This site asks a binder to cover exposed hydrophobic side chains on helices while also satisfying the polar backbone and charged residues of the loops beside them. It lies on a bacterial toxin of the ToxN/AbiQ family, part of a type III toxin-antitoxin system, and the binder is a nanobody. All structures and binding outcomes here come from computation, not measurement.

Target: MEKLNFYYVDFAYTNYLKNAEIEKRGVSRVPNMDYGVSRKRKFLCGVVLQVREMNYYVPVTSFKQQKPDNFLIQADNGQIVASLRFNYMFPVPKSALSLRSIDDEPDRAYRALLAQELRFCIKNQERIQYLAERTYKRVLLGKNPGLVANSCDFLLLEHKCQLWVTQNTDG

Starting nanobody: EVQLVESGGGQVETGGSLRLSCQASGSISGVLHYAWFRQRPGKEREFVATIIVASGRTTYGSSVKGRFTISRDNAKSTVYLQMNSLKPEDTAVYYCYAGDLKTSSWGQGTQVTVSS

The predicted pose of the binder on its target:
């Protein structure tokens, strides 16, 4: 798979996925990728897993506790600064992505932090991809009801992703 | 790699029942889930039911929940769809599906026709 990078996702697409989960489950675990006026726009790391030609992306979050289905991101000084939470990963087609270019970040301190986070993710790419696949299998197996309830509905979202692509010519 | 052969389709009256079968063969040891999809006339293919191989956990589309049951006989490598209380809107081509991590496999489909 390609080297990991950071991406923004189209809100129309994530809302489409959320609505599908709400219809089926009464709730959605697809993360809110929106942001308020005073907050930085949320972004994804990927590709962390490929399933039947669909590419999975995982939200980069400020959550810093170790959990069975996450990966902690360290800054250069060894401090935990973020995490990848694989139970919230979801498939995204190329047509719904745009690159989150670190060089385009105007805030110098934040740009430096993003560069450290991305470098750490790239350095650990094989481990990240292993953990993403492990979480995917754990959710499908369904032996942990709490994990299932707190994860995206991967099979539903894969079906919806394929329908989105059919309605929109993919690149 | 995985071959799927459906059977059990046909014509039935409203309120009747049918049981679809899907025989799986080939490289089936890697299959994570089986599913049924259907394509109604003039409509896009839609999800009907899924069964997870390892756990037996099942899920259903809202239009069929409570009327259809997916099940699996591991020894026979066969997936079933029991369809009860059939309605004219259930008229469709029904497709068996098998997914492993890397590939999707589809059956050729079996026609179900529900008459009034």
């Amino acid at each position: 798979m390609e080297k990991l990078n950071f991406y923004y996702v189209d809100f129309a697409y994530t809302n489409y996925l959320k609505n599908a989960e709400i219809e089926k489950r009464g709730v959605s675990r697809v993360p809110n990728m929106d942001y308020g006026v005073s907050r930085k726009r949320k972004f994804l790391c990927g590709v962390v897993l490929q399933v039947r030609e669909m590419n999975y992306y995982v939200p980069v979050t400020s959550f810093k506790q170790q959990k069975p289905d996450n990966f902690l991101i360290q800054a250069d000084n060894g401090q935990i600064v973020a995490s990848l939470r694989f139970n919230y990963m979801f498939p995204v087609p190329k047509s719904a992505l745009s690159l989150r270019s670190i060089d385009d970040e105007p805030d110098r301190a934040y740009r430096a932090l993003l560069a450290q986070e991305l470098r750490f993710c790239i350095k650990n790419q094989e481990r990240i991809q292993y953990l993403a696949e492990r979480t995917y299998k754990r959710v499908l197996l369904g032996k942990n009801p709490g994990l299932v309830a707190n994860s995206c509905d991967f099979l539903l979202l894969e079906h919806k992703c394929q329908l989105w692509v059919t309605q929109n010519t993919d690149g | 790699e995985v071959q799927l052969v459906e059977s059990g389709g046909g014509q039935v009256e409203t309120g009747g029942s049918l049981r679809l079968s899907c025989q799986a063969s080939g490289s089936i040891s890697g299959v994570l889930h089986y599913a049924w999809f259907r394509q109604r006339p003039g409509k896009e293919r839609e999800f009907v039911a899924t069964i997870i191989v390892a756990s037996g956990r099942t899920t259903y589309g809202s239009s069929v929940k409570g009327r259809f049951t997916i099940s699996r006989d591991n020894a026979k490598s066969t997936v079933y769809l029991q369809m009860n209380s059939l309605k004219p809107e259930d008229t469709a081509v029904y497709y068996c599906y098998a997914g492993d991590l890397k590939t999707s496999s589809w059956g050729q489909g079996t026609q179900v026709t529900v008459s009034s």

Numbering is sequential along each chain, not by an antibody scheme. At the start, Leu32 and His33 in the binder's CDR1 rest on target Leu140 and Leu155, respectively. In CDR2, Ile52 also meets target Leu140, while Ser55 and Arg57 hydrogen-bond to the target backbone from Val139 to Leu141. In CDR3, Tyr97 and the backbones of Asp100 and Leu101 hydrogen-bond to target Arg52.

Each step modifies the baseline, the best design so far, and its substitutions carry forward only where stated.

## Step 1: positions 54 and 104

Changing Ala54 to Ile and Ser104 to Asp is expected to weaken binding. The original residues only graze target Leu141 and Arg52, respectively. Aspartate could in principle pair with arginine, but the variant has no reliable modelled placement in which to check this.

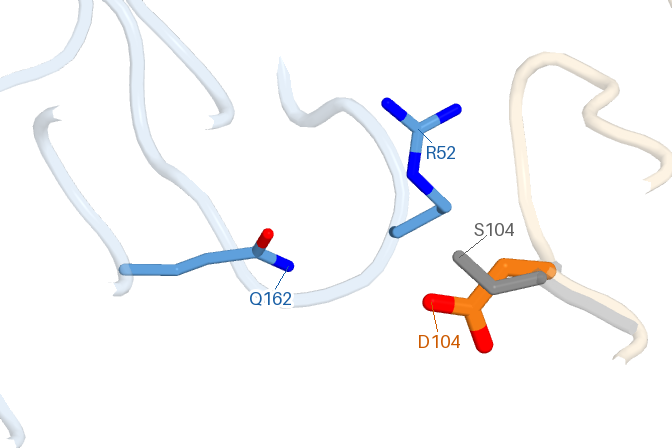
Ser104 to Asp, with the old side chain gray, the new one orange, and target Arg52 and Gln162 blue. Dashes in these pictures mark polar contacts in a single prediction; a bond that most other predictions lack is treated as absent in the text.

## Step 2: positions 55 and 104

With Ser55 to Gly and Ser104 to Tyr, the binder is predicted to bind less tightly. Glycine lacks the hydroxyl that bonds to the backbone of target Leu141, a plausible cost, although the new contacts are uncertain.

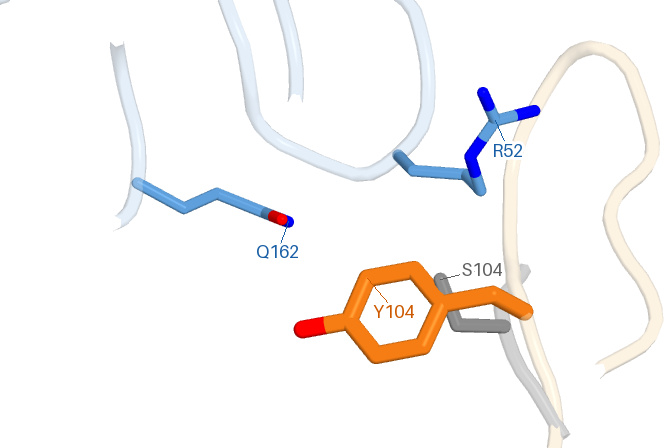
Ser104 to Tyr, overlaid on the baseline pose near target Arg52 and Gln162.

## Step 3: positions 102 and 104

The computed outcome of Lys102 to Glu and Ser104 to Gln is a much less stable complex. Both original residues skim target Arg52. An acid near that arginine looks complementary, yet no dependable binding geometry emerges, and the contacts leave the loss unexplained.

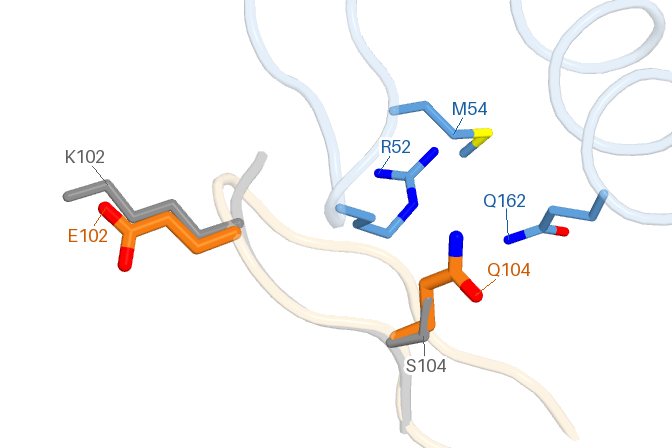
Lys102 to Glu and Ser104 to Gln, overlaid on the baseline pose near target Arg52, Met54 and Gln162.

## Step 4: positions 32 and 57

Should the binder carry Leu32 to Met and Arg57 to Ser, its predicted affinity falls. Serine is probably too short for arginine's bonds to target Val139 and Leu140, and methionine may fit target Leu140 differently. The variant cannot be placed well enough to tell.

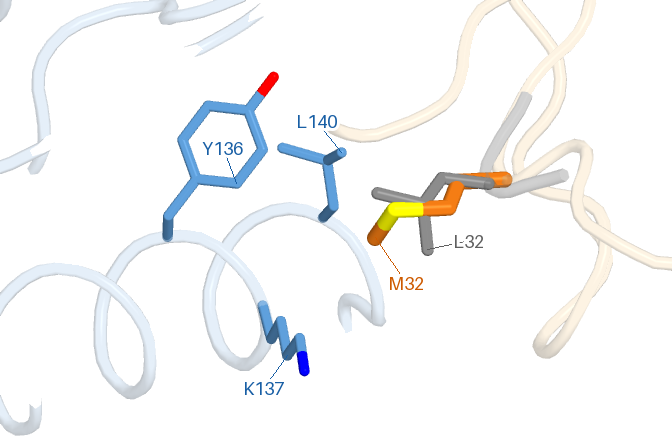
Leu32 to Met beside target Tyr136, Lys137 and Leu140.

## Step 5: positions 57 and 97

Changing Arg57 to Phe and Tyr97 to Lys is expected to weaken binding greatly. The new arrangement is uncertain, but phenylalanine cannot replace arginine's hydrogen bonds, and lysine brings a potentially repulsive charge where tyrosine bonds to target Arg52.

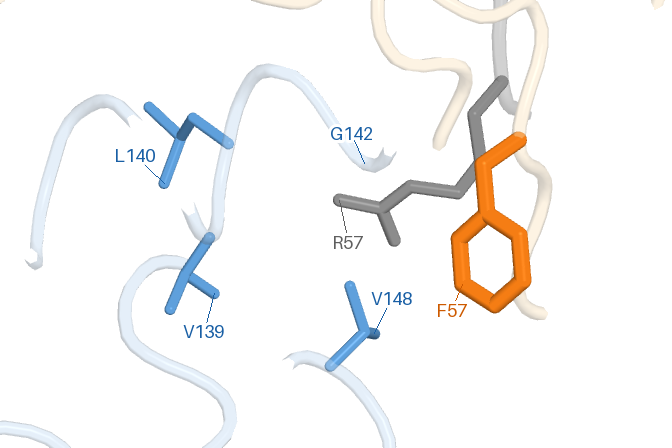
Arg57 to Phe beside target Val139, Leu140, Gly142 and Val148.

## Step 6: positions 50 and 102

With Thr50 to Met and Lys102 to Tyr, the modelled binder holds the target far less tightly. The original residues brush target Leu155 and Arg52, respectively. Added bulk may be unwelcome, though no trustworthy pose confirms this.

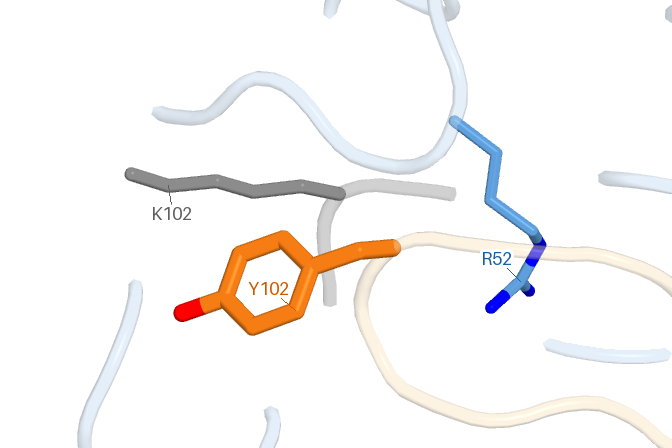
Lys102 to Tyr near target Arg52.

## Step 7: positions 54 and 104

The computed outcome of Ala54 to Gly and Ser104 to Ala is a much more stable complex, and both enter the baseline. Their contacts with target Leu141 and Arg52 stay marginal and do not explain the gain. Glycine may ease a CDR2 turn and alanine spares burying a hydroxyl, but neither substitution is tested alone.

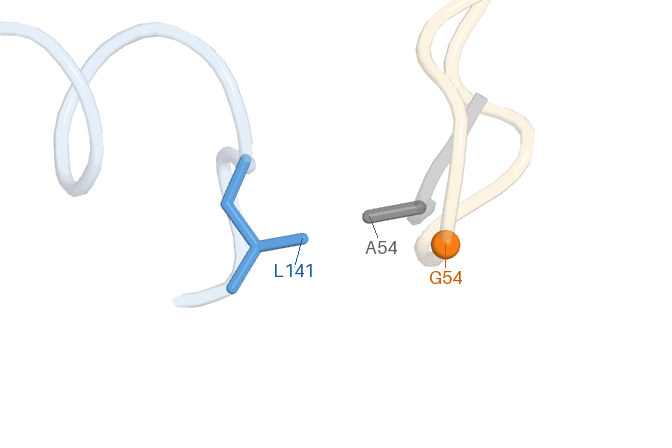
Ala54 to Gly near target Leu141.

## Step 8: positions 50 and 52

Should the binder carry Thr50 to Ser and Ile52 to Leu, its predicted affinity falls sharply. Leucine keeps the contact with target Leu140, while position 50 loses its light touch on target Leu155. Binder Ser55 shifts its packing from target Leu141 to Gly142 and gains a backbone-to-backbone hydrogen bond with Leu141. An extra bond thus does not guarantee a better prediction.

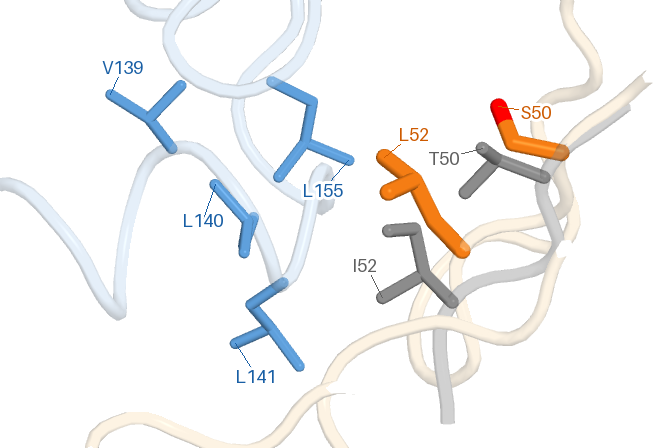
Ile52 to Leu and Thr50 to Ser with target Val139, Leu140, Leu141 and Leu155.

## Step 9: positions 33 and 59

Changing His33 to Gln and Thr59 to Gln is expected to weaken binding greatly. Histidine lies against target Leu155, whereas threonine hardly reaches target Lys24. Losing the ring may uncover the leucine, though the variant's placement is unresolved.

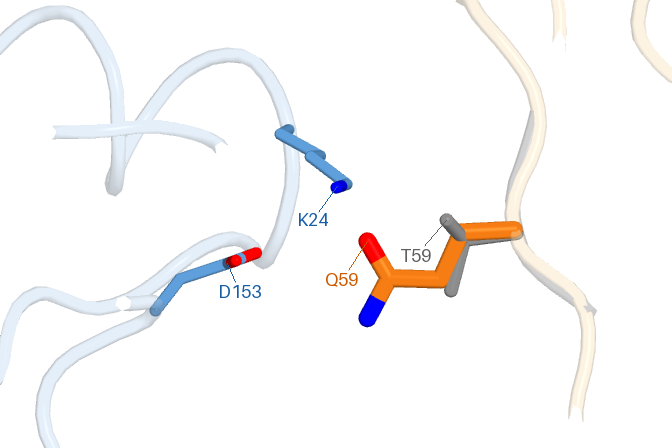
Thr59 to Gln, overlaid on the baseline pose near target Lys24 and Asp153.

## Step 10: positions 52 and 55

With Ile52 to Val and Ser55 to Pro, the binder is predicted to bind less tightly. Packing against target Leu140 and Leu141 persists, but the hydrogen bond to the Leu141 backbone disappears. Proline has neither a hydroxyl nor a backbone NH to donate, which may contribute.

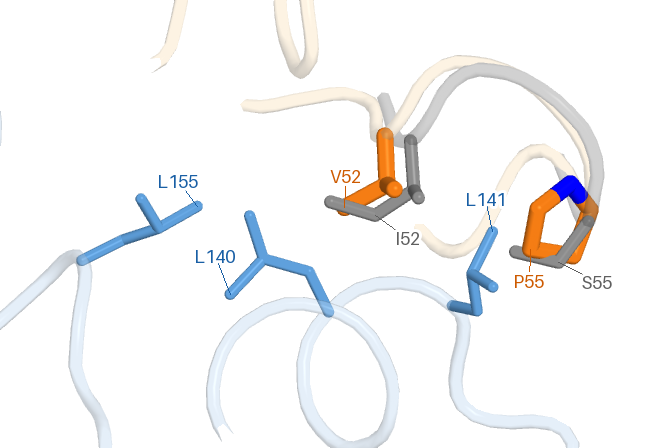
Ile52 to Val and Ser55 to Pro with target Leu140, Leu141 and Leu155.

## Step 11: positions 59 and 102

The computed outcome of Thr59 to Glu and Lys102 to Trp is a strongly destabilized complex. Glancing contacts with target Lys24 and Arg52 give way to an uncertain pose, leaving no evidence of a glutamate-lysine salt bridge and no clear cause.

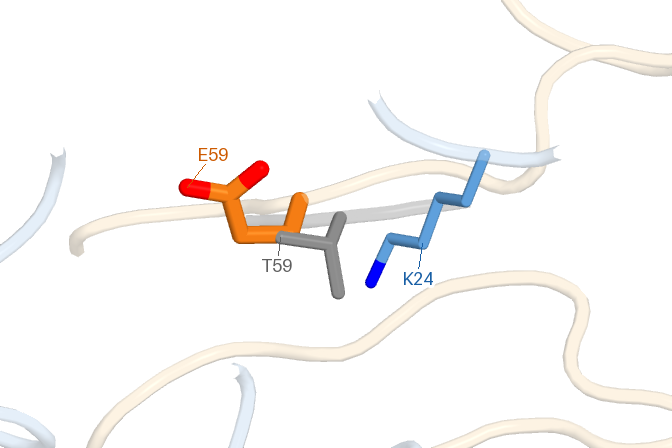
Thr59 to Glu near target Lys24.

## Step 12: positions 52 and 100

Should the binder carry Ile52 to Leu and Asp100 to Thr, its predicted affinity rises, and both join the baseline. Position 52 still meets target Leu140, and position 100 keeps its backbone bond to target Arg52. Binder Ser55 rearranges as in step 8, and binder Leu32 leaves target Leu140.

Leucine appears in both steps, so it probably drives the Ser55 shift. The opposite outcomes suggest that the accompanying substitution matters.

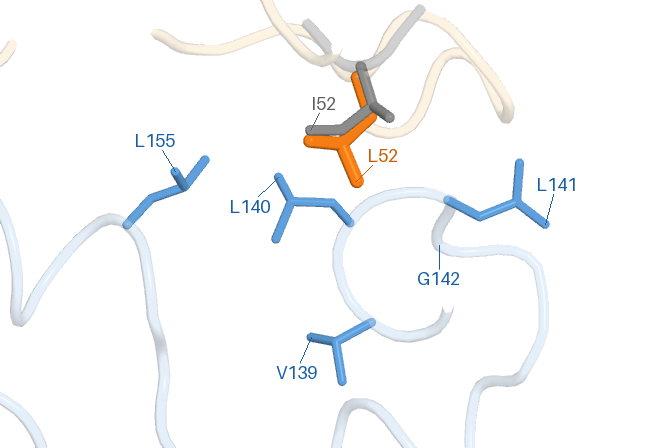
Ile52 to Leu among target Val139, Leu140, Leu141, Gly142 and Leu155.

## Step 13: positions 32 and 99

Changing Leu32 to Ile and Gly99 to Thr is expected to weaken binding greatly. In the baseline, leucine leans on target Tyr136 and glycine just reaches target Arg52. Both replacements branch close to the backbone and may crowd their loops, but their contacts cannot be assigned.

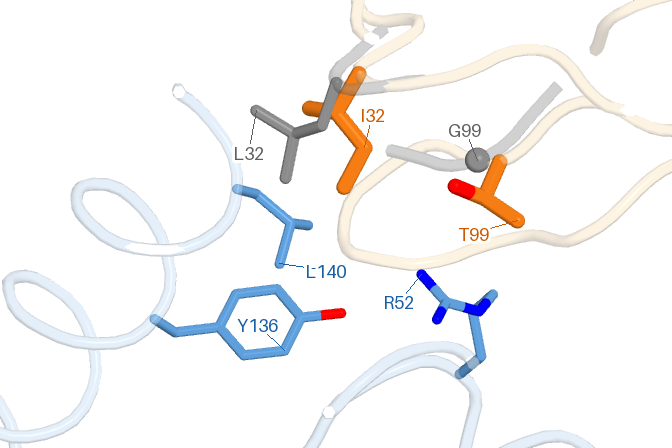
Leu32 to Ile and Gly99 to Thr with target Arg52, Tyr136 and Leu140.

## Step 14: positions 52 and 55

With Leu52 to Ile and Ser55 to Gly, the modelled binder holds less tightly. Isoleucine stays on target Leu140, but glycine loses both bonds to target Leu141 and the contact with Gly142. Binder Leu32 returns to target Leu140 and binder Arg57 regains its bonds to the target backbone, apparently without compensating.

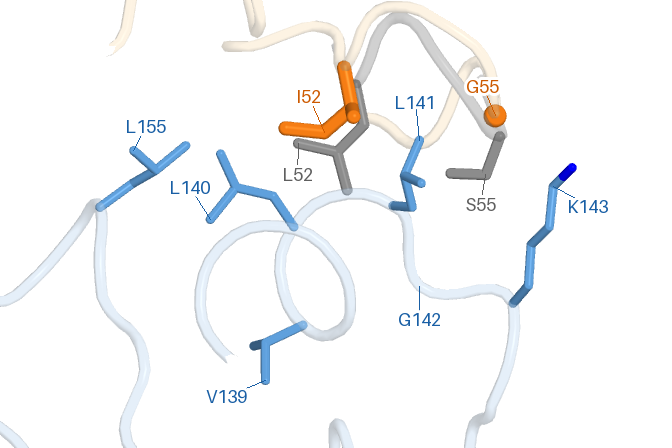
Leu52 to Ile and Ser55 to Gly with target Val139 through Lys143 and Leu155.

## Step 15: positions 54 and 99

The computed outcome of Gly54 to Tyr and Gly99 to Met is a far less stable complex. Binder Gly54 grazes target Leu141 and Lys143, and Gly99 grazes target Arg52. These glycines may provide clearance or backbone freedom, though the variant yields no credible pose to examine.

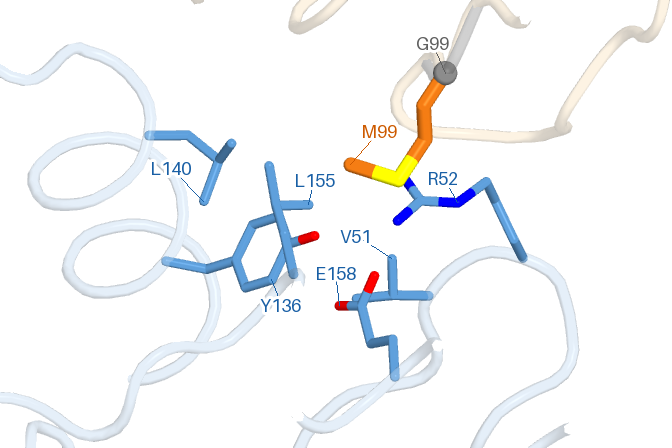
Gly99 to Met, overlaid on the baseline pose near target Arg52, Tyr136, Leu140 and Leu155.

## Step 16: positions 97 and 100

Should the binder carry Tyr97 to Lys and Thr100 to Met, its predicted affinity drops steeply. Both baseline residues hydrogen-bond to target Arg52, and the new contacts are undetermined. As in step 5, repulsion between lysine and arginine is a possible cause.

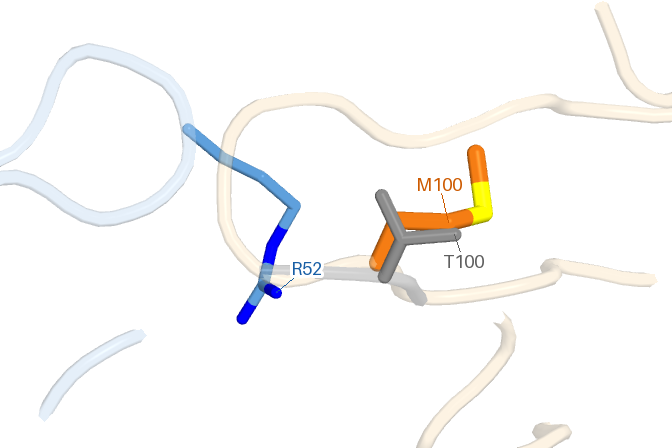
Thr100 to Met beside target Arg52.

## Step 17: positions 55 and 104

Changing Ser55 to Trp and Ala104 to Asp is expected to weaken binding greatly. Tryptophan keeps the backbone-to-backbone bond and spreads over target Leu141, Gly142 and Lys143, while aspartate presses against target Arg52. Binder Leu32, Arg57 and Thr59 gain contacts with target Leu140, Val148 and Lys24, respectively. Losing serine's hydroxyl bond, or partly burying an acid, may outweigh this added packing.

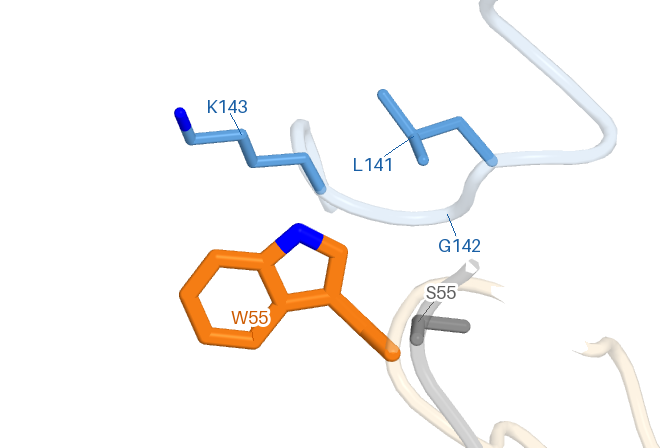
Ser55 to Trp beside target Leu141, Gly142 and Lys143.

## The resulting design

The best design comes from step 12 and carries Ile52 to Leu, Ala54 to Gly, Asp100 to Thr and Ser104 to Ala. It is predicted to bind far better than the starting nanobody, with a confidently modelled interface.

Final nanobody: EVQLVESGGGQVETGGSLRLSCQASGSISGVLHYAWFRQRPGKEREFVATILVGSGRTTYGSSVKGRFTISRDNAKSTVYLQMNSLKPEDTAVYYCYAGTLKTASWGQGTQVTVSS

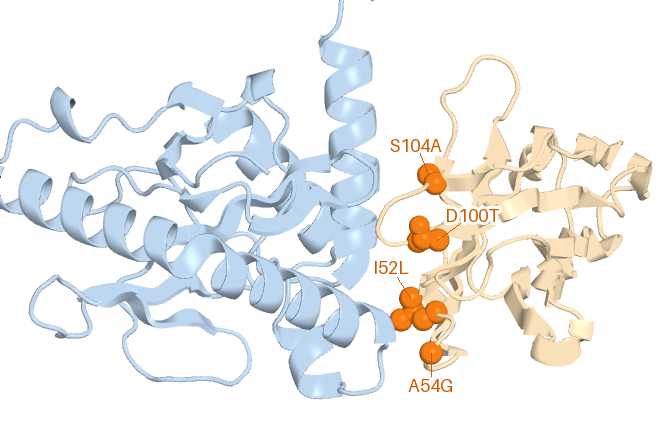
The final complex, with the target pale blue, the binder pale orange and side chains that differ from the start as orange spheres.

## What this target wants

The predictions favor hydrogen bonds to both target loops, with hydrophobic packing on the helices. Target Arg52 is held by binder Tyr97 and the backbones of Thr100 and Leu101. The backbone of target Leu141 suits a small donor, serine, at binder position 55.

On the helices, binder Leu52 covers target Leu140, and binder Leu32 and Leu101 meet target Tyr136, with Leu101 also reaching target Glu133 and Lys137. The aromatic binder residues His33 and Phe37 lie against target Leu155 and His159, respectively. At the margins, the favored residues are small: glycine at binder positions 54 and 99, and alanine at 104.

The predictions disfavor variants that replace binder Ser55, put lysine at 97, add bulk at 54 or 99, or place acids at 59, 102 or 104, despite the positive target residues nearby. Because every substitution comes paired with another, these preferences for single positions remain inferences.